# Designing a minibinder for sigma-70

Our target is RNA polymerase subunit sigma-70 from Alphaproteobacteria.

Target sequence: MTDETLRHQLIELIPRLRRFARVLTGNMSDADDVVQATLEKAMRNVDQWQNGTRLDSWVFAIARNAWIDDRRLARNRTQHDDITEMLDIAGDDGQAEVERRSTQRAVRAAVDQLPEEQRLVVGIVLLEGYSYREASEMLDIPIGTVMSRLSRAKAALAALLGPQGAAA

Starting binder: PPSVPELFEDMRDRFHRSGGRATLEELEAYVRERYPESSEADIQAAGRALRDLARIRRALYAAYGIPLAQ

Co-folded model of the target and the binder:
């Protein structure tokens, strides 16, 4: 109802929105651009959000559209994200911590290698926990397409983790 | 009777509504009660698929710094 209430709810979404955008874009610089564009669009278009529906699903739909727009502009660029990986903190349990960070980097690399349409369903369904039906509505694709894209993404991620996987 | 994929999807929806806190045993019990005609083999196959999904989700949450909401 009020702008201050909307602003507070959007601020609470930022950590989730940043992680979702990182899954889509493959690097934090482009992810932060998507987050900024999403927040600007949400604030500008709040009258289009219908009360009684979930704000987070509406905001994530805006984020998907912002990413599509940015992707069309950025198709001619090579993307890298190696700098953010160097900020990990070394701890007293160094070998176990090193293996955890190595596994986390491998998972991120595997997600970055997925086709863009598969990264989107990974973000919406696996990361943010929406149902297949909710994802179908948010992404405006048939539910069977959500299921098939997710099935392929899961197979690719499982193959990279192996049967013995990260076991997390 | 529901297929294994339909059992899996129903378990997954229930898991999501629990905030990620339902155990595999609780999810299997839920579908066993809801679909008494389903075979134990089909319920266990759906449960294995859900365990594999949960493993992947945990790896994603760890990799992207997301608190586990279960």
């Amino acid at each position: 109802m009020t702008d201050e209430t909307l602003r507070h709810q959007l601020i609470e979404l930022i950590p989730r929105l940043r992680r979702f955008a990182r899954v889509l874009t493959g690097n934090m610089s482009d992810a932060d651009d998507v987050v900024q564009a999403t927040l600007e669009k949400a604030m500008r278009n709040v009258d289009q959000w219908q009360n009684g529906t979930r704000l987070d699903s509406w905001v994530f739909a805006i984020a998907r559209n912002a990413w599509i727009d940015d992707r069309r502009l950025a198709r001619n660029r090579t993307q890298h994200d190696d700098i953010t990986e160097m900020l990990d903190i070394a701890g007293d349990d160094g070998q176990a911590e090193v293996e955890r960070r190595s596994t986390q980097r491998a998972v991120r690399a595997a997600v970055d290698q997925l086709p863009e349409e598969q990264r989107l369903v990974v973000g919406i369904v696996l990361l943010e926990g929406y149902s297949y039906r909710e994802a179908s509505e948010m992404l405006d694709i048939p539910i069977g397409t959500v299921m098939s894209r997710l099935s392929r993404a899961k197979a690719a991620l499982a193959a990279l983790l192996g049967p013995q996987g990260a076991a997390a | 009777p529901p297929s294994v994929p339909e059992l899996f999807e129903d378990m997954r929806d229930r898991f999501h509504r629990s905030g990620g806190r339902a155990t595999l045993e609780e999810l299997e019990a839920y579908v066993r009660e809801r679909y008494p005609e389903s075979s134990e083999a089909d319920i266990q196959a759906a449960g294995r698929a859900l365990r594999d999904l949960a493993r992947i989700r945990r790896a994603l949450y760890a990799a992207y710094g997301i608190p586990l909401a279960q």

Every structure and binding effect we discuss is a computed prediction, not a measurement.

## 1. Arg57→Met

We begin in the binder's third helix with Arg57→Met, and predicted affinity increases. Arginine lies against the target's Leu126 and hydrogen-bonds to its backbone. Methionine gives up the bond but keeps the contact, so an uncharged, hydrophobic side chain probably suits this spot better. Nearby, binder Leu53 leaves Leu126, while Ile56 reaches target Ala158 and Tyr64 reaches target Arg19 and Leu127. This variant becomes the parent, the design we build on and compare against.

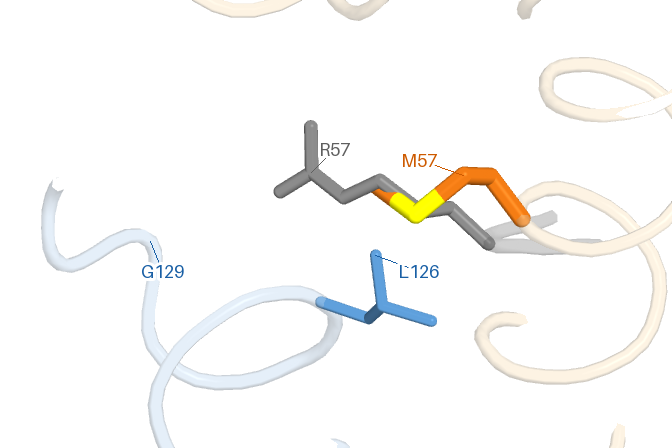
Arg57→Met beside target Leu126 and Gly129, with the old side chain gray, the new one orange and target residues blue. The close-ups each come from a single predicted structure, whose polar contacts are dashed; some don't hold up in repeat predictions, and the text doesn't count them.

## 2. Asp13→Arg/Asp52→Val

Asp13→Arg/Asp52→Val gives a better predicted binder. Neither aspartate has a lasting partner on the target, and neither does Val52. Arg13, in the first helix, meets target Ser131 and forms a salt bridge with Glu134. That charge pairing is a tempting explanation, though we cannot separate the mutations. Binder His16 also settles against target Glu128 and Gly129, and Leu53 regains Leu126. We carry both mutations forward.

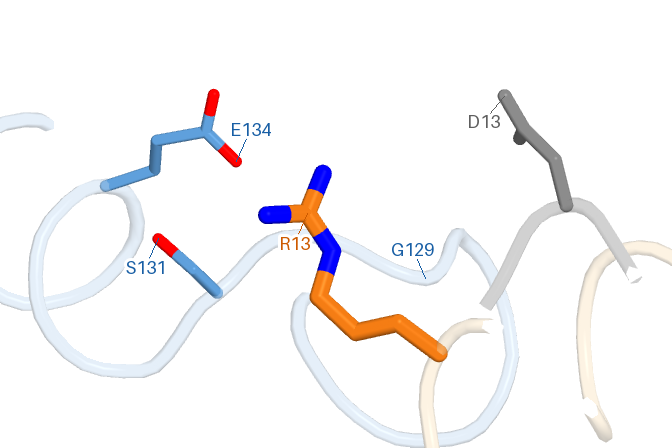
Asp13→Arg near target Gly129, Ser131 and Glu134, with the old binder overlaid on the new pose.

## 3. Arg12→Lys/Leu53→Tyr

With Arg12→Lys/Leu53→Tyr, predicted affinity decreases sharply. Arg12 hydrogen-bonds to the target backbone at Val125 and Tyr130, whereas lysine bonds at Gly129. Tyr53 keeps leucine's contacts with target Leu126 and Lys154 and adds a hydrogen bond to Tyr132. Meanwhile, binder Glu9 loses Tyr132 and Arg13 loses its salt bridge, suggesting that one or both mutations unsettle the first helix.

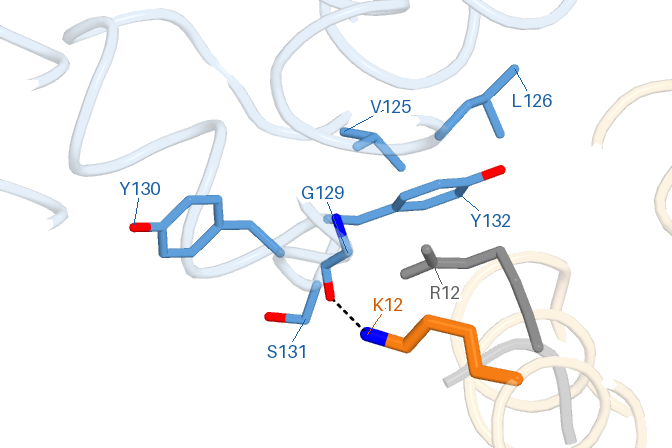
Arg12→Lys with target Val125, Gly129, Tyr130 and Tyr132.

## 4. Phe8→Lys/Ala62→Leu

The Phe8→Lys/Ala62→Leu variant is a much poorer predicted binder. Position 62 only grazes target Gln104, before and after. Lys8 engages target Tyr132 more fully than phenylalanine does, but brings a positive charge close to target Lys154. Repulsion may contribute, and again binder Arg13 loses its salt bridge.

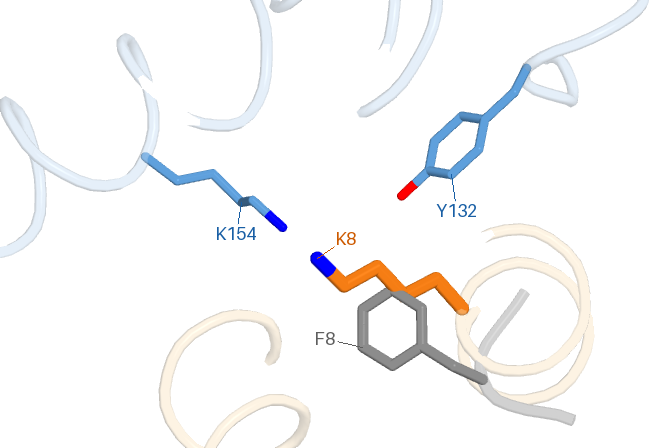
Phe8→Lys beside target Tyr132 and Lys154.

## 5. Ala62→Tyr/Tyr64→Leu

Next comes Ala62→Tyr/Tyr64→Leu, and predicted affinity decreases greatly. Consider how much of the target Tyr64 covers: Arg19, Arg22, Val23, Arg108, Val111 and Leu127. An aromatic ring can lie against both hydrophobic groups and arginine side chains. Leucine retains only Arg108, which probably costs more than Tyr62 gains at target Arg100 and Gln104.

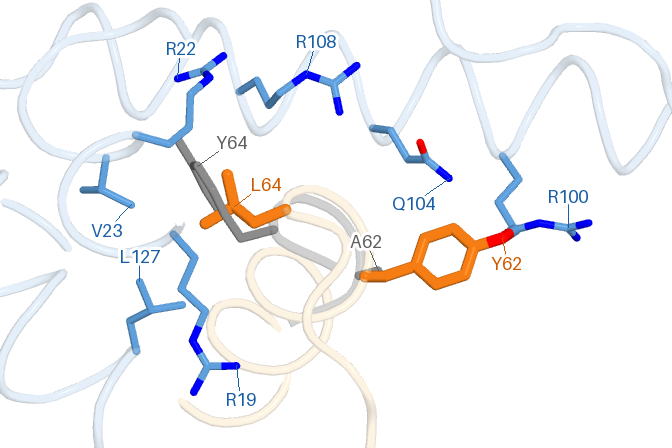
Ala62→Tyr/Tyr64→Leu among target Arg19, Arg22, Val23, Arg100, Gln104 and Arg108.

## 6. His16→Arg/Ile66→Leu

His16→Arg/Ile66→Leu makes a far poorer predicted binder. Histidine rests against target Glu128 and Gly129, which arginine only skims. In the binder's tail, Leu66 keeps isoleucine's contact with target Arg19 and adds Leu127. The trouble may lie in the first helix, where Arg13 loses its salt bridge and Arg12 trades its bond to target Val125 for one to Gly129.

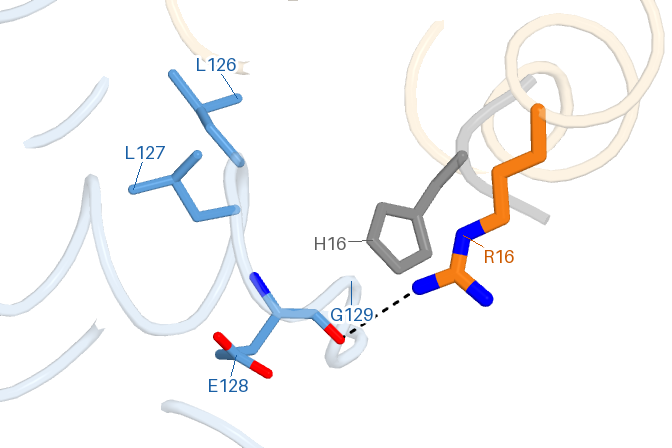
His16→Arg alongside target Leu126, Leu127, Glu128 and Gly129.

## 7. Phe8→Glu/Ile66→Trp

With Phe8→Glu/Ile66→Trp, predicted affinity increases. Position 8 exchanges a glancing contact with target Tyr132 for one with Lys154, where a negative charge could help. Trp66 actually touches target Arg19 less than isoleucine does. Elsewhere, binder Arg13 gains a hydrogen bond to the backbone of target Gly129, and Tyr64 loses Arg19. These contacts do not clearly explain the gain. Both mutations enter the parent.

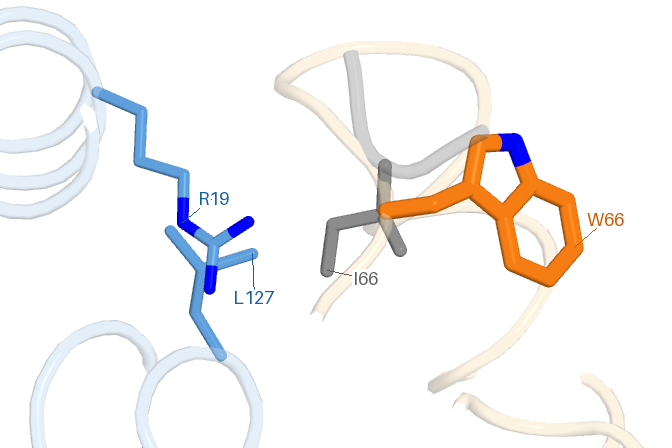
Ile66→Trp near target Arg19 and Leu127.

## 8. Arg12→Met/His16→Arg

Arg12→Met/His16→Arg is a poorer predicted binder than this new parent. Methionine still touches target Val125, but its side chain cannot make arginine's hydrogen bonds. The parent's His16 now bonds to the target backbone at Leu127 and Glu128, and Arg16 keeps only the Leu127 bond. Either loss could matter.

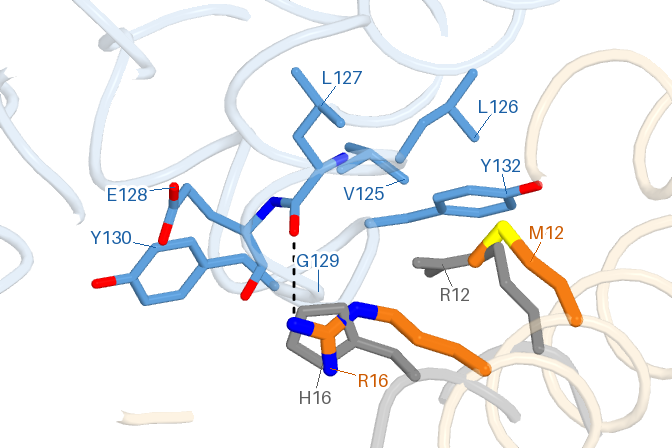
Arg12→Met/His16→Arg along the target stretch from Val125 to Tyr130.

## 9. His16→Arg

Now take His16→Arg alone: predicted affinity decreases. Arginine forms a salt bridge with target Glu128, yet loses histidine's backbone bond to that residue and its contact with Gly129. It also approaches the target's own Arg16 and Arg19. Compact, mostly neutral histidine seems to fit better, and we see that a new salt bridge need not bring a net gain.

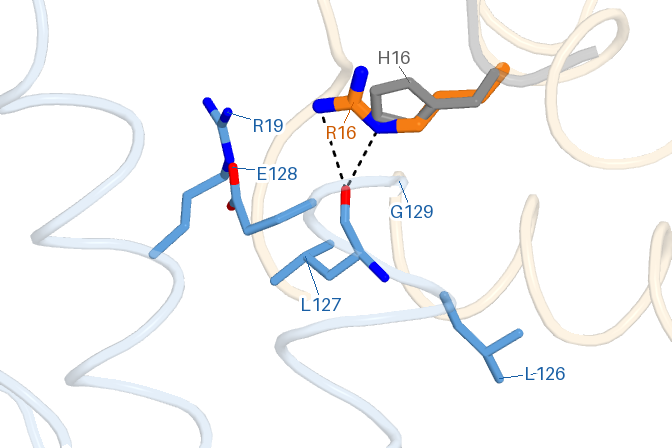
His16→Arg with target Arg19, Leu127, Glu128 and Gly129.

## 10. Tyr64→Val

Tyr64→Val produces a much poorer predicted binder. Tyrosine spans target Arg22, Val23, Arg108, Val111 and Leu127, while valine merely brushes Arg19, Val23 and Leu127. This time we can assign the loss to position 64. Hydrophobic character is apparently insufficient without the size to fill the site.

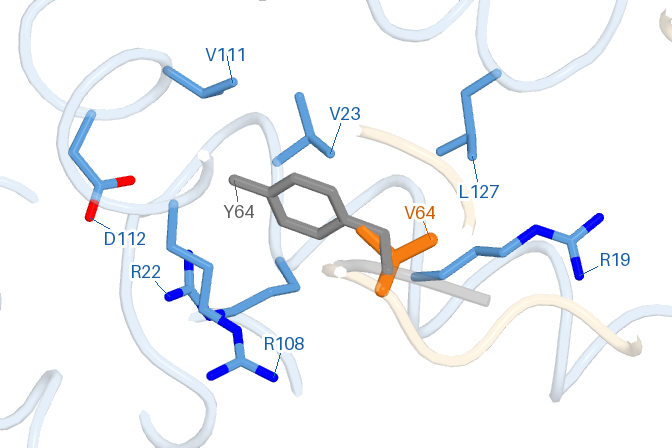
Tyr64→Val amid target Arg19, Arg22, Val23, Arg108, Val111 and Leu127.

## 11. Arg55→Ile

Arg55→Ile leaves predicted affinity about the same. Arginine makes only faint contacts with Leu161, Gly162, Gln164 and Ala168 near the target's C-terminus, and isoleucine just grazes Gly165. There seems to be little at stake here, and we keep the parent.

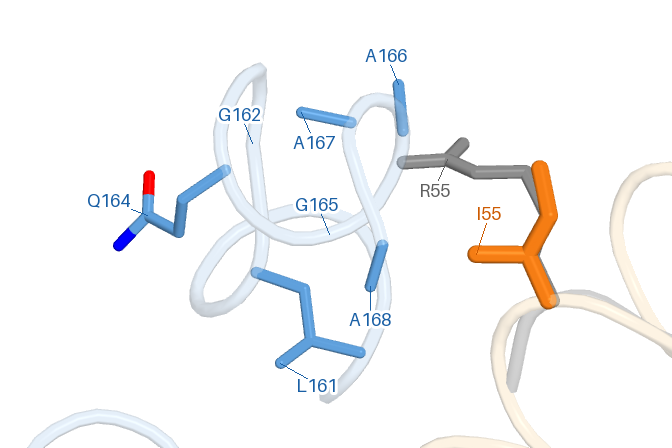
Arg55→Ile near target Leu161, Gly162, Gln164, Gly165 and Ala168.

## 12. Arg12→Gln

After Arg12→Gln, predicted affinity is essentially unchanged. Arginine's bonds to the target backbone at Val125 and Tyr130 disappear, and glutamine hydrogen-bonds to Tyr132 instead. The new bond may compensate. The parent retains arginine, but its particular bonds are evidently replaceable.

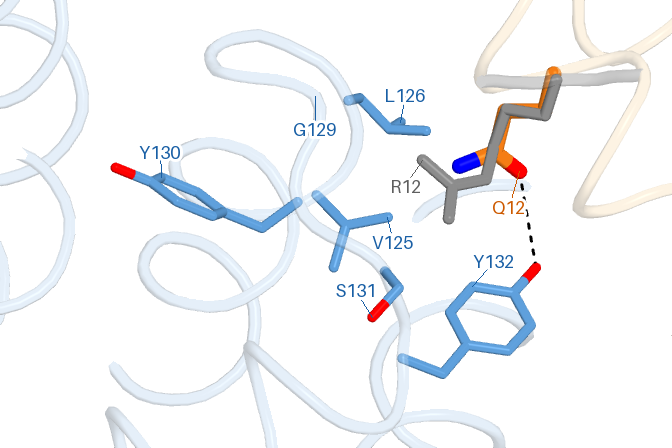
Arg12→Gln beside target Val125, Tyr130 and Tyr132.

## 13. Tyr61→Ile

With Tyr61→Ile, we get a poorer predicted binder. Tyrosine leans on target Leu127, whereas isoleucine finds no consistent partner, presumably because it is too short. New contacts elsewhere, including binder Ala59 with target Val107, do not make up the difference.

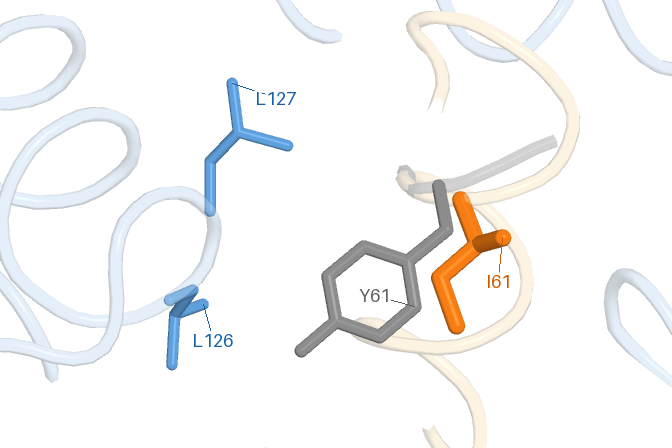
Tyr61→Ile next to target Leu126 and Leu127.

## 14. Ala59→Glu

Ala59→Glu is a comparable predicted binder, so the parent stays. Both side chains touch target Leu161. Perhaps glutamate's methylene groups stand in for alanine while its charge remains in solvent.

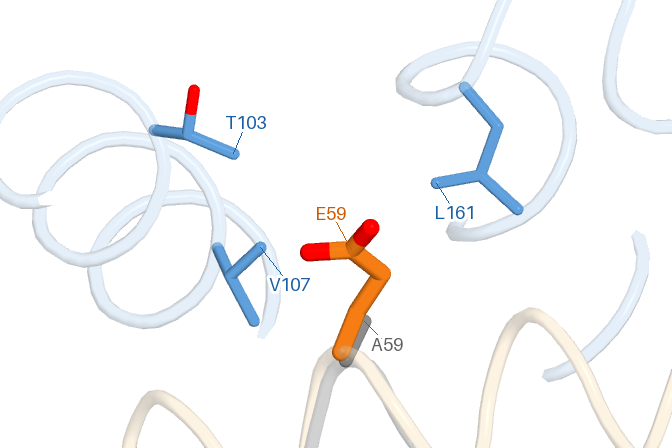
Ala59→Glu with target Thr103, Val107 and Leu161.

## 15. Met57→Arg/Pro67→Arg

For Met57→Arg/Pro67→Arg, predicted affinity decreases steeply. Arg57 restores its backbone bond to target Leu126, but binder His16 and Tyr64 both lose their interactions with Leu127. This agrees with the preference for methionine in our first variant. Position 67 has no persistent target contact either way, although replacing proline could add an indirect cost.

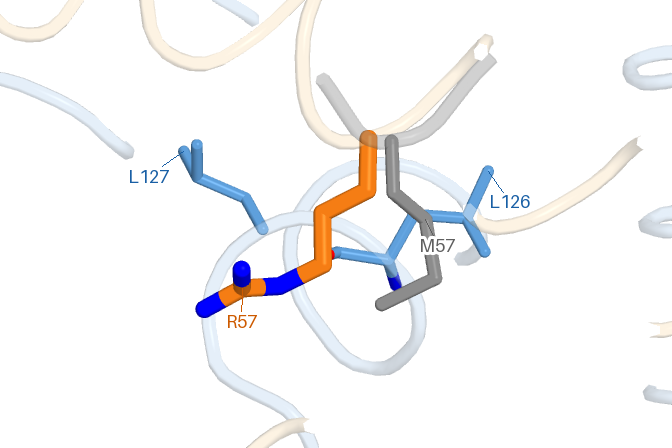
Met57→Arg beside target Leu126 and Leu127.

## 16. Ala59→Ile/Tyr61→Ile

Ala59→Ile/Tyr61→Ile yields a poorer predicted binder. Position 59 switches from target Leu161 to Val107, and position 61 again loses Leu127. Since Tyr61→Ile alone has a similar effect, it is the likely cause, with no evident rescue from Ile59.

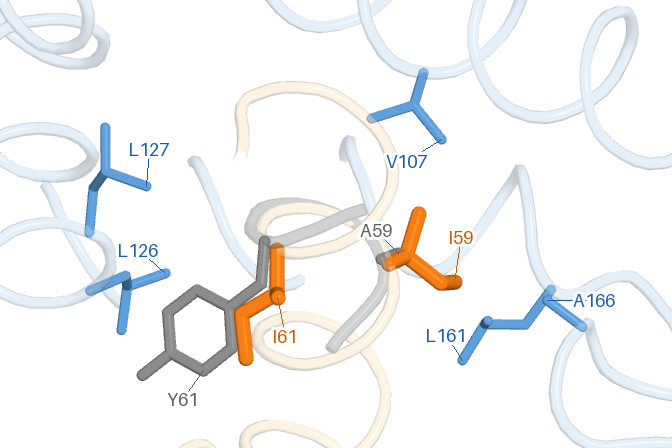
Ala59→Ile/Tyr61→Ile near target Val107, Leu127 and Leu161.

## 17. Arg55→Met/Ile56→Leu

With Arg55→Met/Ile56→Leu, predicted affinity holds roughly steady. Met55 replaces arginine's faint contacts with packing against target Ala166 and Ala167. Leu56 keeps isoleucine's partners Lys154 and Leu157 but loses Ala158. The effects may be small or may cancel, and neither mutation is kept.

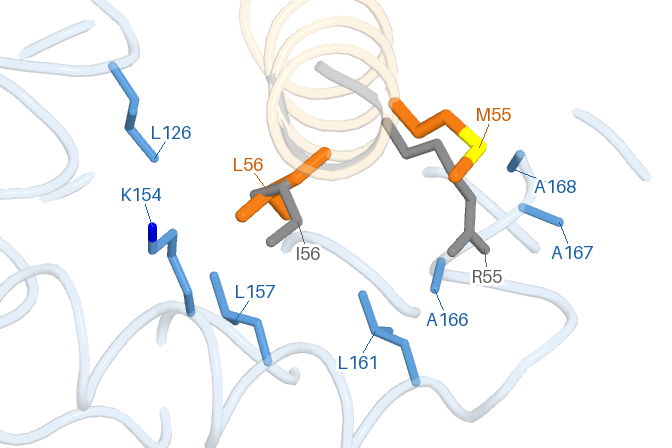
Arg55→Met/Ile56→Leu with target Lys154, Leu157, Ala166 and Ala167.

## 18. Met57→Trp/Tyr64→Gln

Met57→Trp/Tyr64→Gln is a far poorer predicted binder. Tryptophan preserves methionine's contact with target Leu126, but of tyrosine's partners, glutamine retains only Arg22. Binder Leu60 also shifts from target Val122 to Val107. Losing the ring at 64 is a likely cause, though tryptophan's bulk may contribute.

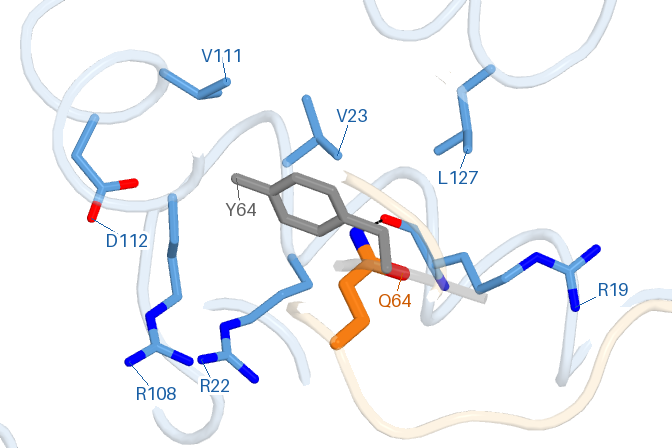
Tyr64→Gln among target Arg22, Val23, Arg108, Val111 and Leu127.

## 19. Ile56→Leu/Tyr64→Gln

Ile56→Leu/Tyr64→Gln brings a large decrease in predicted affinity. Leu56 holds only target Lys154. Gln64 touches target Arg19, Val23 and Leu127 but misses Arg22, Arg108 and Val111. Because Leu56 is tolerated alongside Met55, suspicion again falls on the missing tyrosine.

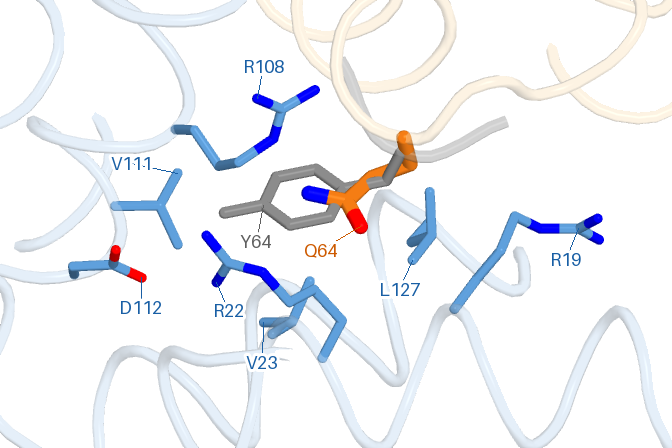
Tyr64→Gln with target Arg19, Arg22, Val23, Arg108, Val111 and Leu127.

## What the predictions favor

Our best design is variant 7, a far better predicted binder than the start. It carries Phe8→Glu/Asp13→Arg/Asp52→Val/Arg57→Met/Ile66→Trp.

Final sequence: PPSVPELEEDMRRRFHRSGGRATLEELEAYVRERYPESSEADIQAAGRALRVLARIMRALYAAYGWPLAQ

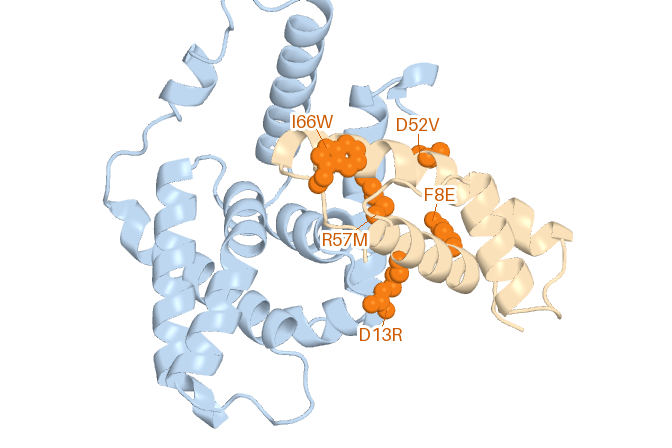
The final complex, with the target pale blue, the binder pale orange and side chains that differ from the start as orange spheres.

So what does this target want? From the binder's third helix, the predictions favor a hydrophobic face. Leu53, Met57 and Leu60 gather around target Leu126, while Ile56 meets the helix bearing Lys154 and Leu157. Methionine is preferred to arginine at 57, and tyrosine to isoleucine at 61. The clearest preference is for a large aromatic side chain at 64, where every variant lacking tyrosine is a much poorer predicted binder.

From the first helix, the predictions favor polar side chains matched to the target stretch from Val125 to Glu134. Binder Glu9 meets Tyr132, Arg13 pairs with Glu134, and His16 hydrogen-bonds to the backbone. Position 12 accepts arginine or glutamine. Remember that Glu8, Arg13, Val52 and Trp66 arrive in pairs, so their individual value is uncertain.

Binder positions 55 and 59 leave room for variation. The predictions argue against arginine at 16 or 57, probably against a positive charge at 8 beside target Lys154, and against smaller side chains in place of Tyr61 and, above all, Tyr64.